# A nanobody at the helices and tail of SdhE

Target, the FAD assembly factor SdhE from Alphaproteobacteria: MENYLNKLKYRSWHRGTKEADLFLGNFFDNNFSKMTKVQLKNYEKFLIEINDSELIYIIKKEKSWPESLPKDIIRLIEEYISSEDSRRKF

Starting nanobody: EVQLVESGGGLVQPGRSLTLSCAASGFTLSGIPTGWYRQAPGKQRELVAAIGGGSTYYADSVKGRFTISRDNAKNSIYLQMNSLRPEDTALYYCAALFKGSFEFYWGQGTQVTVSS

The two are predicted to dock like this:
């Protein structure tokens, strides 16, 4: 389990794009402890299948999530992004 | 406007320490995914350390030597760099990501040079 979590953490933080690194890395670090073993495997599939450019467009609401992606992971990501308070800008 | 301003860089000898600071203005830093990136001449910009929601990340090359921290009262993040090596020579950037709008901001960088 520890080696698998370290693998997923590494892959989340090393996407190769500055935005995706910070986004997915922080998502995983804040959510891994509440994921079941099945959800962790689904997250691995998500990391393998999602393209960073596609992710950026989807988060910006310019593209829909592909049907092939694990819906439980999509729900967790949507919950994560909905927690941001837009009033933090002045 | 959203701004990030880095400071604290300089020329130091190997084995010494530096503290980098990043002051944020135009937004409240607390809870925002933030981090330090660096770019050495001829290399790609790489993530060095990050902090968000109470967790931290460090690149393997700096683990045990660098510490990221956040001071919400001063709206700032810091990078404590100990046991500096010549390969740590780079332009260091502070960055922030607004995850809900996917807006990425960074400053202009502060140079760290580690040389005998």

The site combined a largely helical surface of SdhE with its C-terminal tail. The binder's CDR3 loop lay against a hydrophobic patch that included target F23, I56, I59 and I81. CDR2 met target W13 and H14, while CDR1 ran beside tail residues R88, K89 and F90. Numbering is sequential along each chain and follows no antibody convention.

All structures, and all judgments of whether an edit strengthened, weakened or preserved binding, were computed rather than measured. Each trial began from the best design so far, called the reference.

## The W13 surface and the hydrophobic patch

In trial 1, the T56Y and Y57F variant roughly tied with the reference on predicted affinity. Binder F57 still lay against target W13 and H14 but, lacking a hydroxyl, lost the hydrogen bond to H14. Binder Y56 gained a backbone hydrogen bond to target K9, while CDR1 lost its backbone pairing with the tail. These changes may have offset one another, and neither edit was kept.

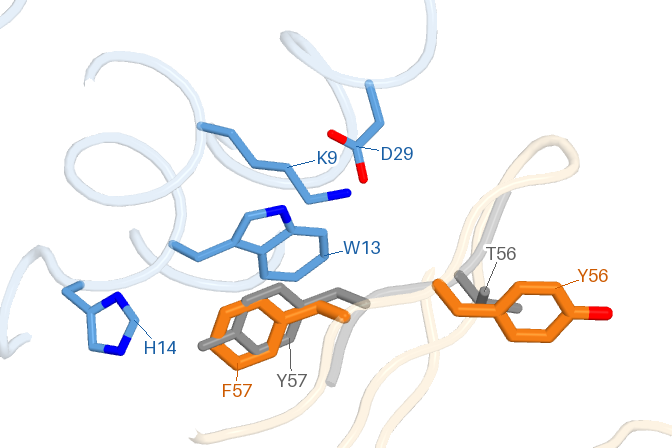
T56Y and Y57F, with old side chains in gray, new ones in orange, and target K9, W13, H14 and D29 in blue. Each close-up shows one of several predicted models, with close polar atoms joined by dashes; the text counts only contacts that most of the models share.

Trial 2 introduced F102M, and predicted binding improved. Methionine preserved the phenylalanine's contacts with target F23, I56, I59 and K60, gave up E19 and reached L55. A flexible, unbranched side chain probably followed the contours of this patch better than a rigid ring. The edit was carried forward.

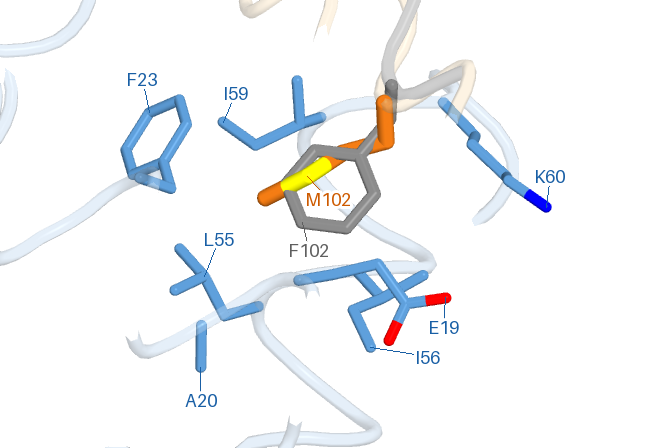
F102M among target E19, F23, L55, I56, I59 and K60.

Trial 3 examined K99I, and the computed result was a loss in binding. Isoleucine retained the packing against target F23, Y80 and I81 and added E84, but binder M102 exchanged target L55 for E19. Lysine's long hydrocarbon stem can itself pack against nonpolar groups, and a shorter, branched replacement may have disturbed the loop's fit.

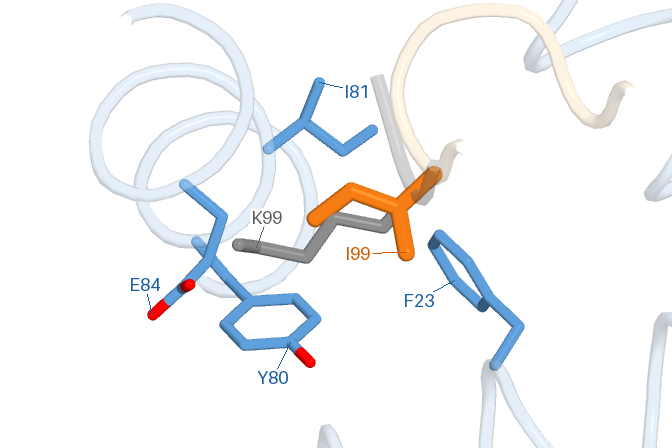
K99I beside target F23, Y80, I81 and E84.

In trial 4, the F27M and Y57L variant showed far poorer predicted binding. Binder F27 had only grazed the tail, whereas Y57 had rested on target W13 and H14 and hydrogen-bonded to the latter. The variant could not be placed reliably, and the costs of removing the two rings could not be separated.

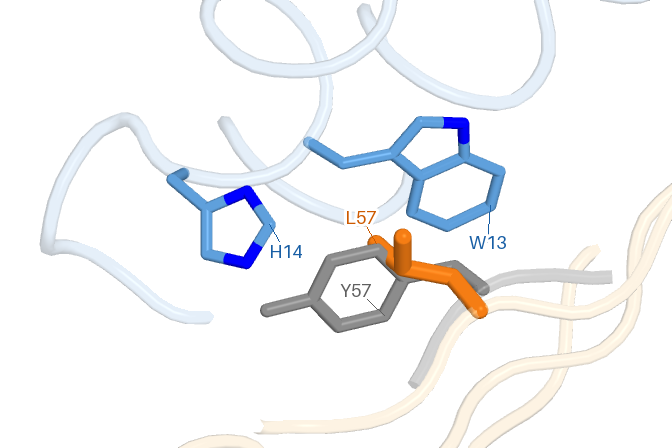
Y57L beside target W13 and H14.

Trial 5 paired Y57F with M102Y and lost heavily to the reference on predicted affinity. No dependable bound structure emerged. Since Y57F had been part of a neutral pair in trial 1, suspicion fell on binder Y102, which would bring a rigid ring and a hydroxyl to the hydrophobic patch, though this edit was not tested alone.

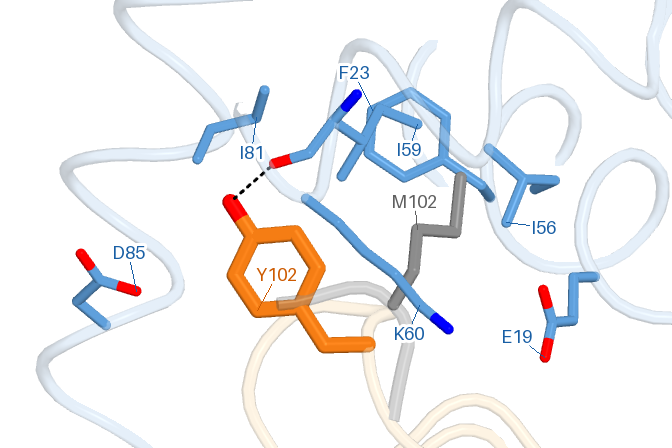
M102Y among target E19, F23, I56, I59, K60 and I81.

## The D29 edge, the tail and the CDR3 tip

Trial 6 introduced S30D and S55A, and modelled binding improved. Binder position 30 had no persistent contact before or after, and alanine at 55 lay against target D29 as serine had. Elsewhere, binder G52 gained a backbone hydrogen bond to target N30, and binder L97 and F98 reached target E19 and E84, respectively. Binder Y37 left target K18, and binder Y57 lost its hydrogen bond to target H14. The nanobody seemed to have settled differently, for which neither edit alone could be credited. Both were carried forward.

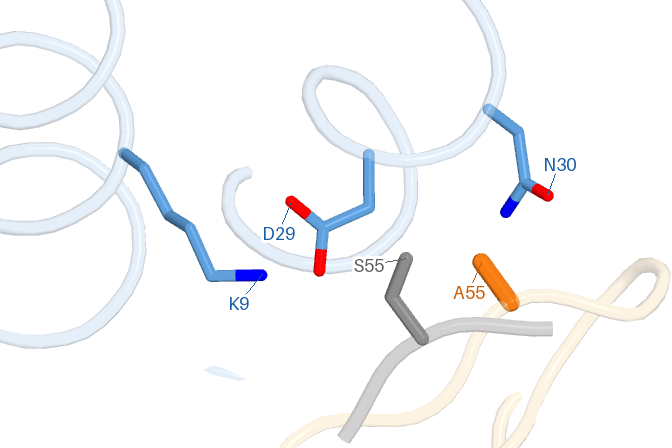
S55A near target K9, D29 and N30.

Trial 7 examined F27L with Y105F, and the result was a large predicted loss. Removing the hydroxyl of binder Y105 removed its hydrogen bond to target K89, while binder L27 only brushed target R88. The contacts gained in trial 6 also disappeared. Either the missing bond or a change in CDR1 shape could have contributed.

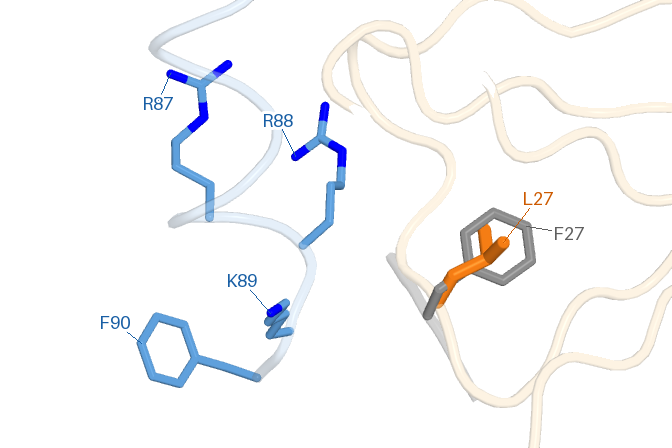
F27L near target R87, R88, K89 and F90.

The S101V variant of trial 8 showed far poorer computed binding. Binder S101 had made only glancing contact with target I59 and K60, and the variant had no reliable placement, so contacts did not explain the loss. The CDR3 turn may have needed a small or polar residue.

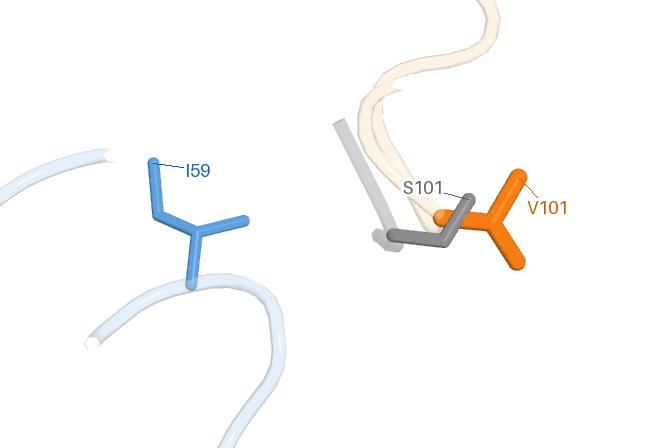
S101V beside target I59.

In trial 9, the G26F and A55Q variant fell far behind the reference on predicted affinity. Binder F26 preserved the backbone hydrogen bond with target F90, and binder Q55 still touched target D29. However, binder I32 and F98 left target E84, and binder G52 lost its bond to target N30. Added bulk at either position may have shifted the nanobody.

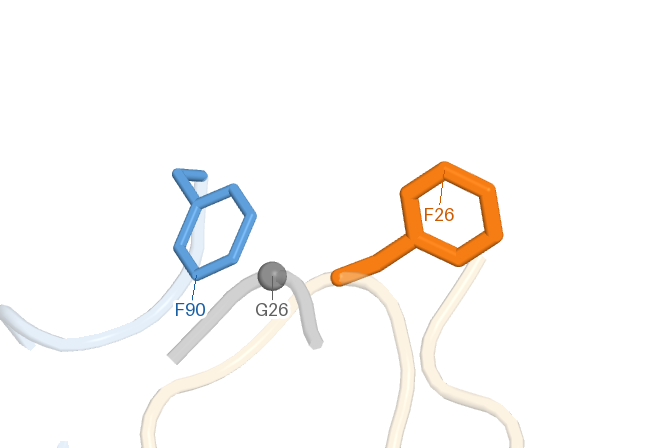
G26F beside target F90.

Trial 10 introduced G26L alone, and predicted binding deteriorated. Leucine packed against target F90 in place of glycine's backbone hydrogen bond, and the contacts of binder G52 with target N30 and binder L97 with target E19 were lost. The new packing apparently did not repay these losses, perhaps because glycine's backbone freedom suited the loop.

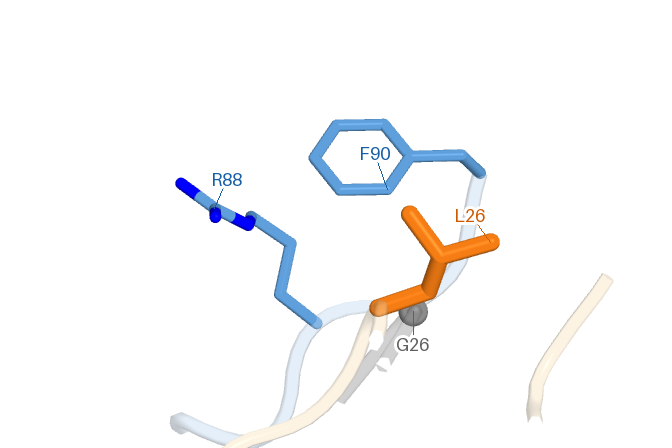
G26L near target R88 and F90.

Trial 11 examined P33S with E103D, and the computed result was weaker binding. Binder S33 hydrogen-bonded to target N26, where proline had packed. Aspartate at binder 103, one methylene shorter than glutamate, no longer formed the salt bridge with target K89, and CDR3 lost hydrogen bonds to target Y80 and E84. Insufficient reach was a plausible cause, as was the loss of proline's rigidity.

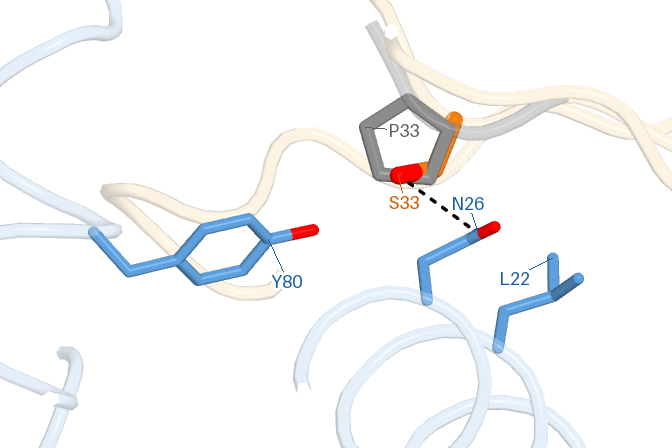
P33S near target L22, N26 and Y80.

## The loops around F23, N30 and E84

In trial 12, the K99I and M102F variant showed far poorer predicted binding. In the reference, binder K99 supplemented its packing with hydrogen bonds to target S83 and the backbone of target Y80, which an isoleucine side chain could not supply. The variant's position was uncertain, but the outcome agreed with trials 2 and 3, which had separately favored M102 and K99.

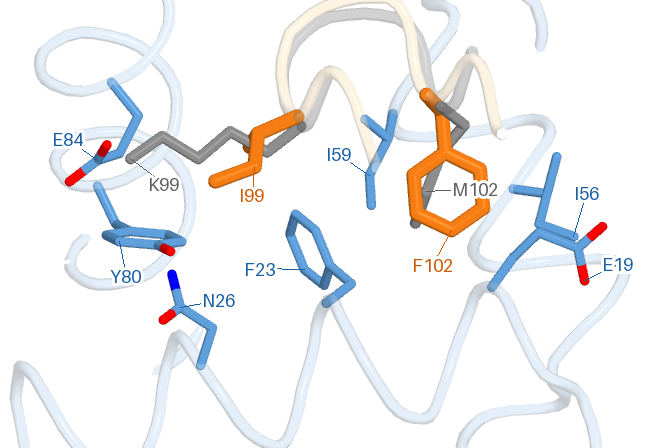
K99I and M102F among target F23, I56, I59, Y80 and E84.

Trial 13 combined F27M with A55P and lost by a wide margin on modelled affinity. No trustworthy complex was obtained. Binder F27 had only skimmed the tail, but its ring may have supported CDR1, and proline may have strained CDR2 where alanine had met target D29.

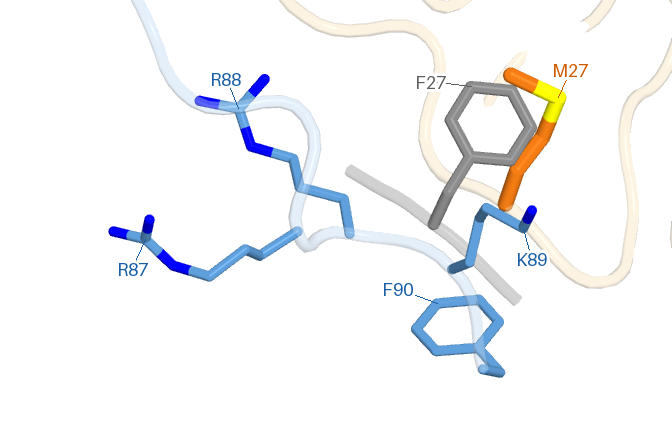
F27M near target R87, R88, K89 and F90.

Trial 14 introduced G53R, and predicted binding deteriorated sharply. Glycine had lightly touched target N26 and N30, and arginine made similarly faint contact with target N30, S83 and E84. The neighboring binder G52 lost its bond to target N30, and binder I32 and F98 left target E84. The long side chain probably displaced the loops, and a new salt bridge between binder K99 and target D85 did not compensate.

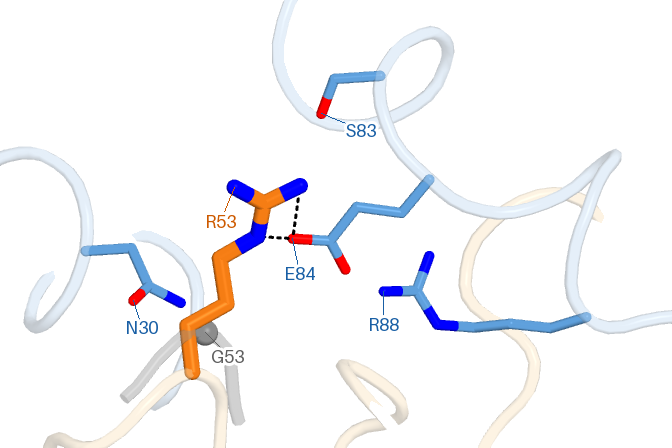
G53R near target N30, S83, E84 and R88.

Trial 15 examined S101M, and the result was a large loss in predicted binding. As with valine, no convincing placement was found, and serine's slight contact with target I59 and K60 offered little explanation. Branched and flexible hydrophobic residues had now both fared badly, suggesting that serine helped shape the turn.

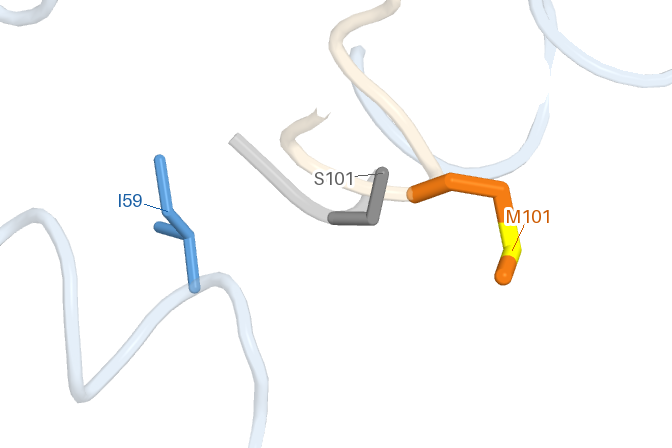
S101M beside target I59.

The F98S and E103R variant of trial 16 showed far poorer computed binding. Binder F98 had packed against target E84, R88 and K89, and binder E103 had paired with that same lysine. The new contacts could not be established, but losing the ring and placing a positive charge near the basic tail were both likely penalties.

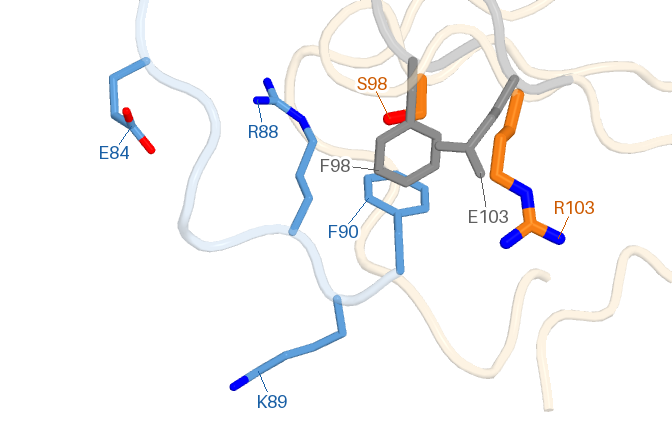
F98S and E103R near target E84, R88, K89 and F90.

In trial 17, the T56Y and G100V variant lost heavily on predicted affinity. Binder Y56 again made a backbone hydrogen bond to target K9. Binder V100 only grazed target I59 and I81 and lacked glycine's backbone bond to target E84, which also lost contact with binder I32 and F98. Valine was the likelier cause, since T56Y had been tolerated in trial 1, albeit with a different partner edit.

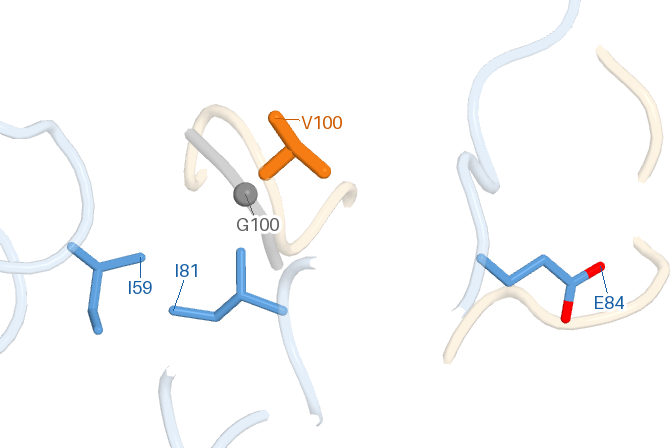
G100V near target I59, I81 and E84.

## The whole interface

The best design was that of trial 6, carrying S30D, S55A and F102M. It was predicted to bind far better than the starting nanobody, with moderate confidence in the modelled interface.

Final nanobody: EVQLVESGGGLVQPGRSLTLSCAASGFTLDGIPTGWYRQAPGKQRELVAAIGGGATYYADSVKGRFTISRDNAKNSIYLQMNSLRPEDTALYYCAALFKGSMEFYWGQGTQVTVSS

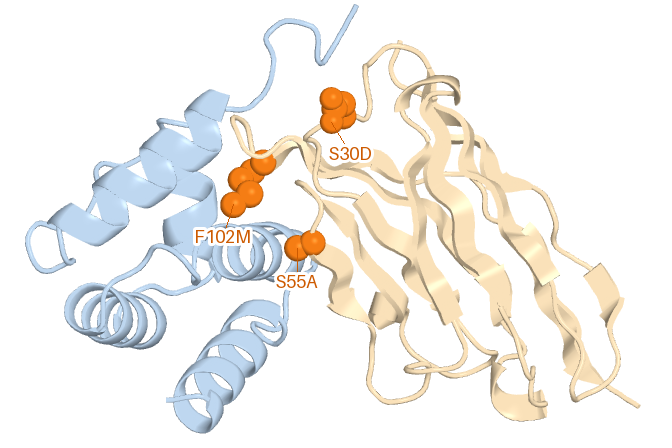
The final complex, with SdhE in pale blue, the nanobody in pale orange and the side chains changed from the start as orange spheres.

The predictions favored a binder whose CDR3 spanned the hydrophobic patch and the basic tail. Single edits supported flexible methionine over phenylalanine at binder 102, against target F23, L55, I56 and I59, and long lysine over branched isoleucine at 99. Paired edits suggested, less directly, keeping the binder's aromatic F98, long acidic E103 and hydroxyl-bearing Y105 around target K89. Binder D30 and A55 were favored together, while binder L47, A50 and Y57 covered target W13.

The predictions also favored leaving the binder's small loop residues small: G26, G53, S101 and probably G100. Every variant that replaced binder F27 fared far worse, although each carried a second edit. The main thing to avoid was added bulk in the loop turns, even where sparse contact with the target seemed to leave room.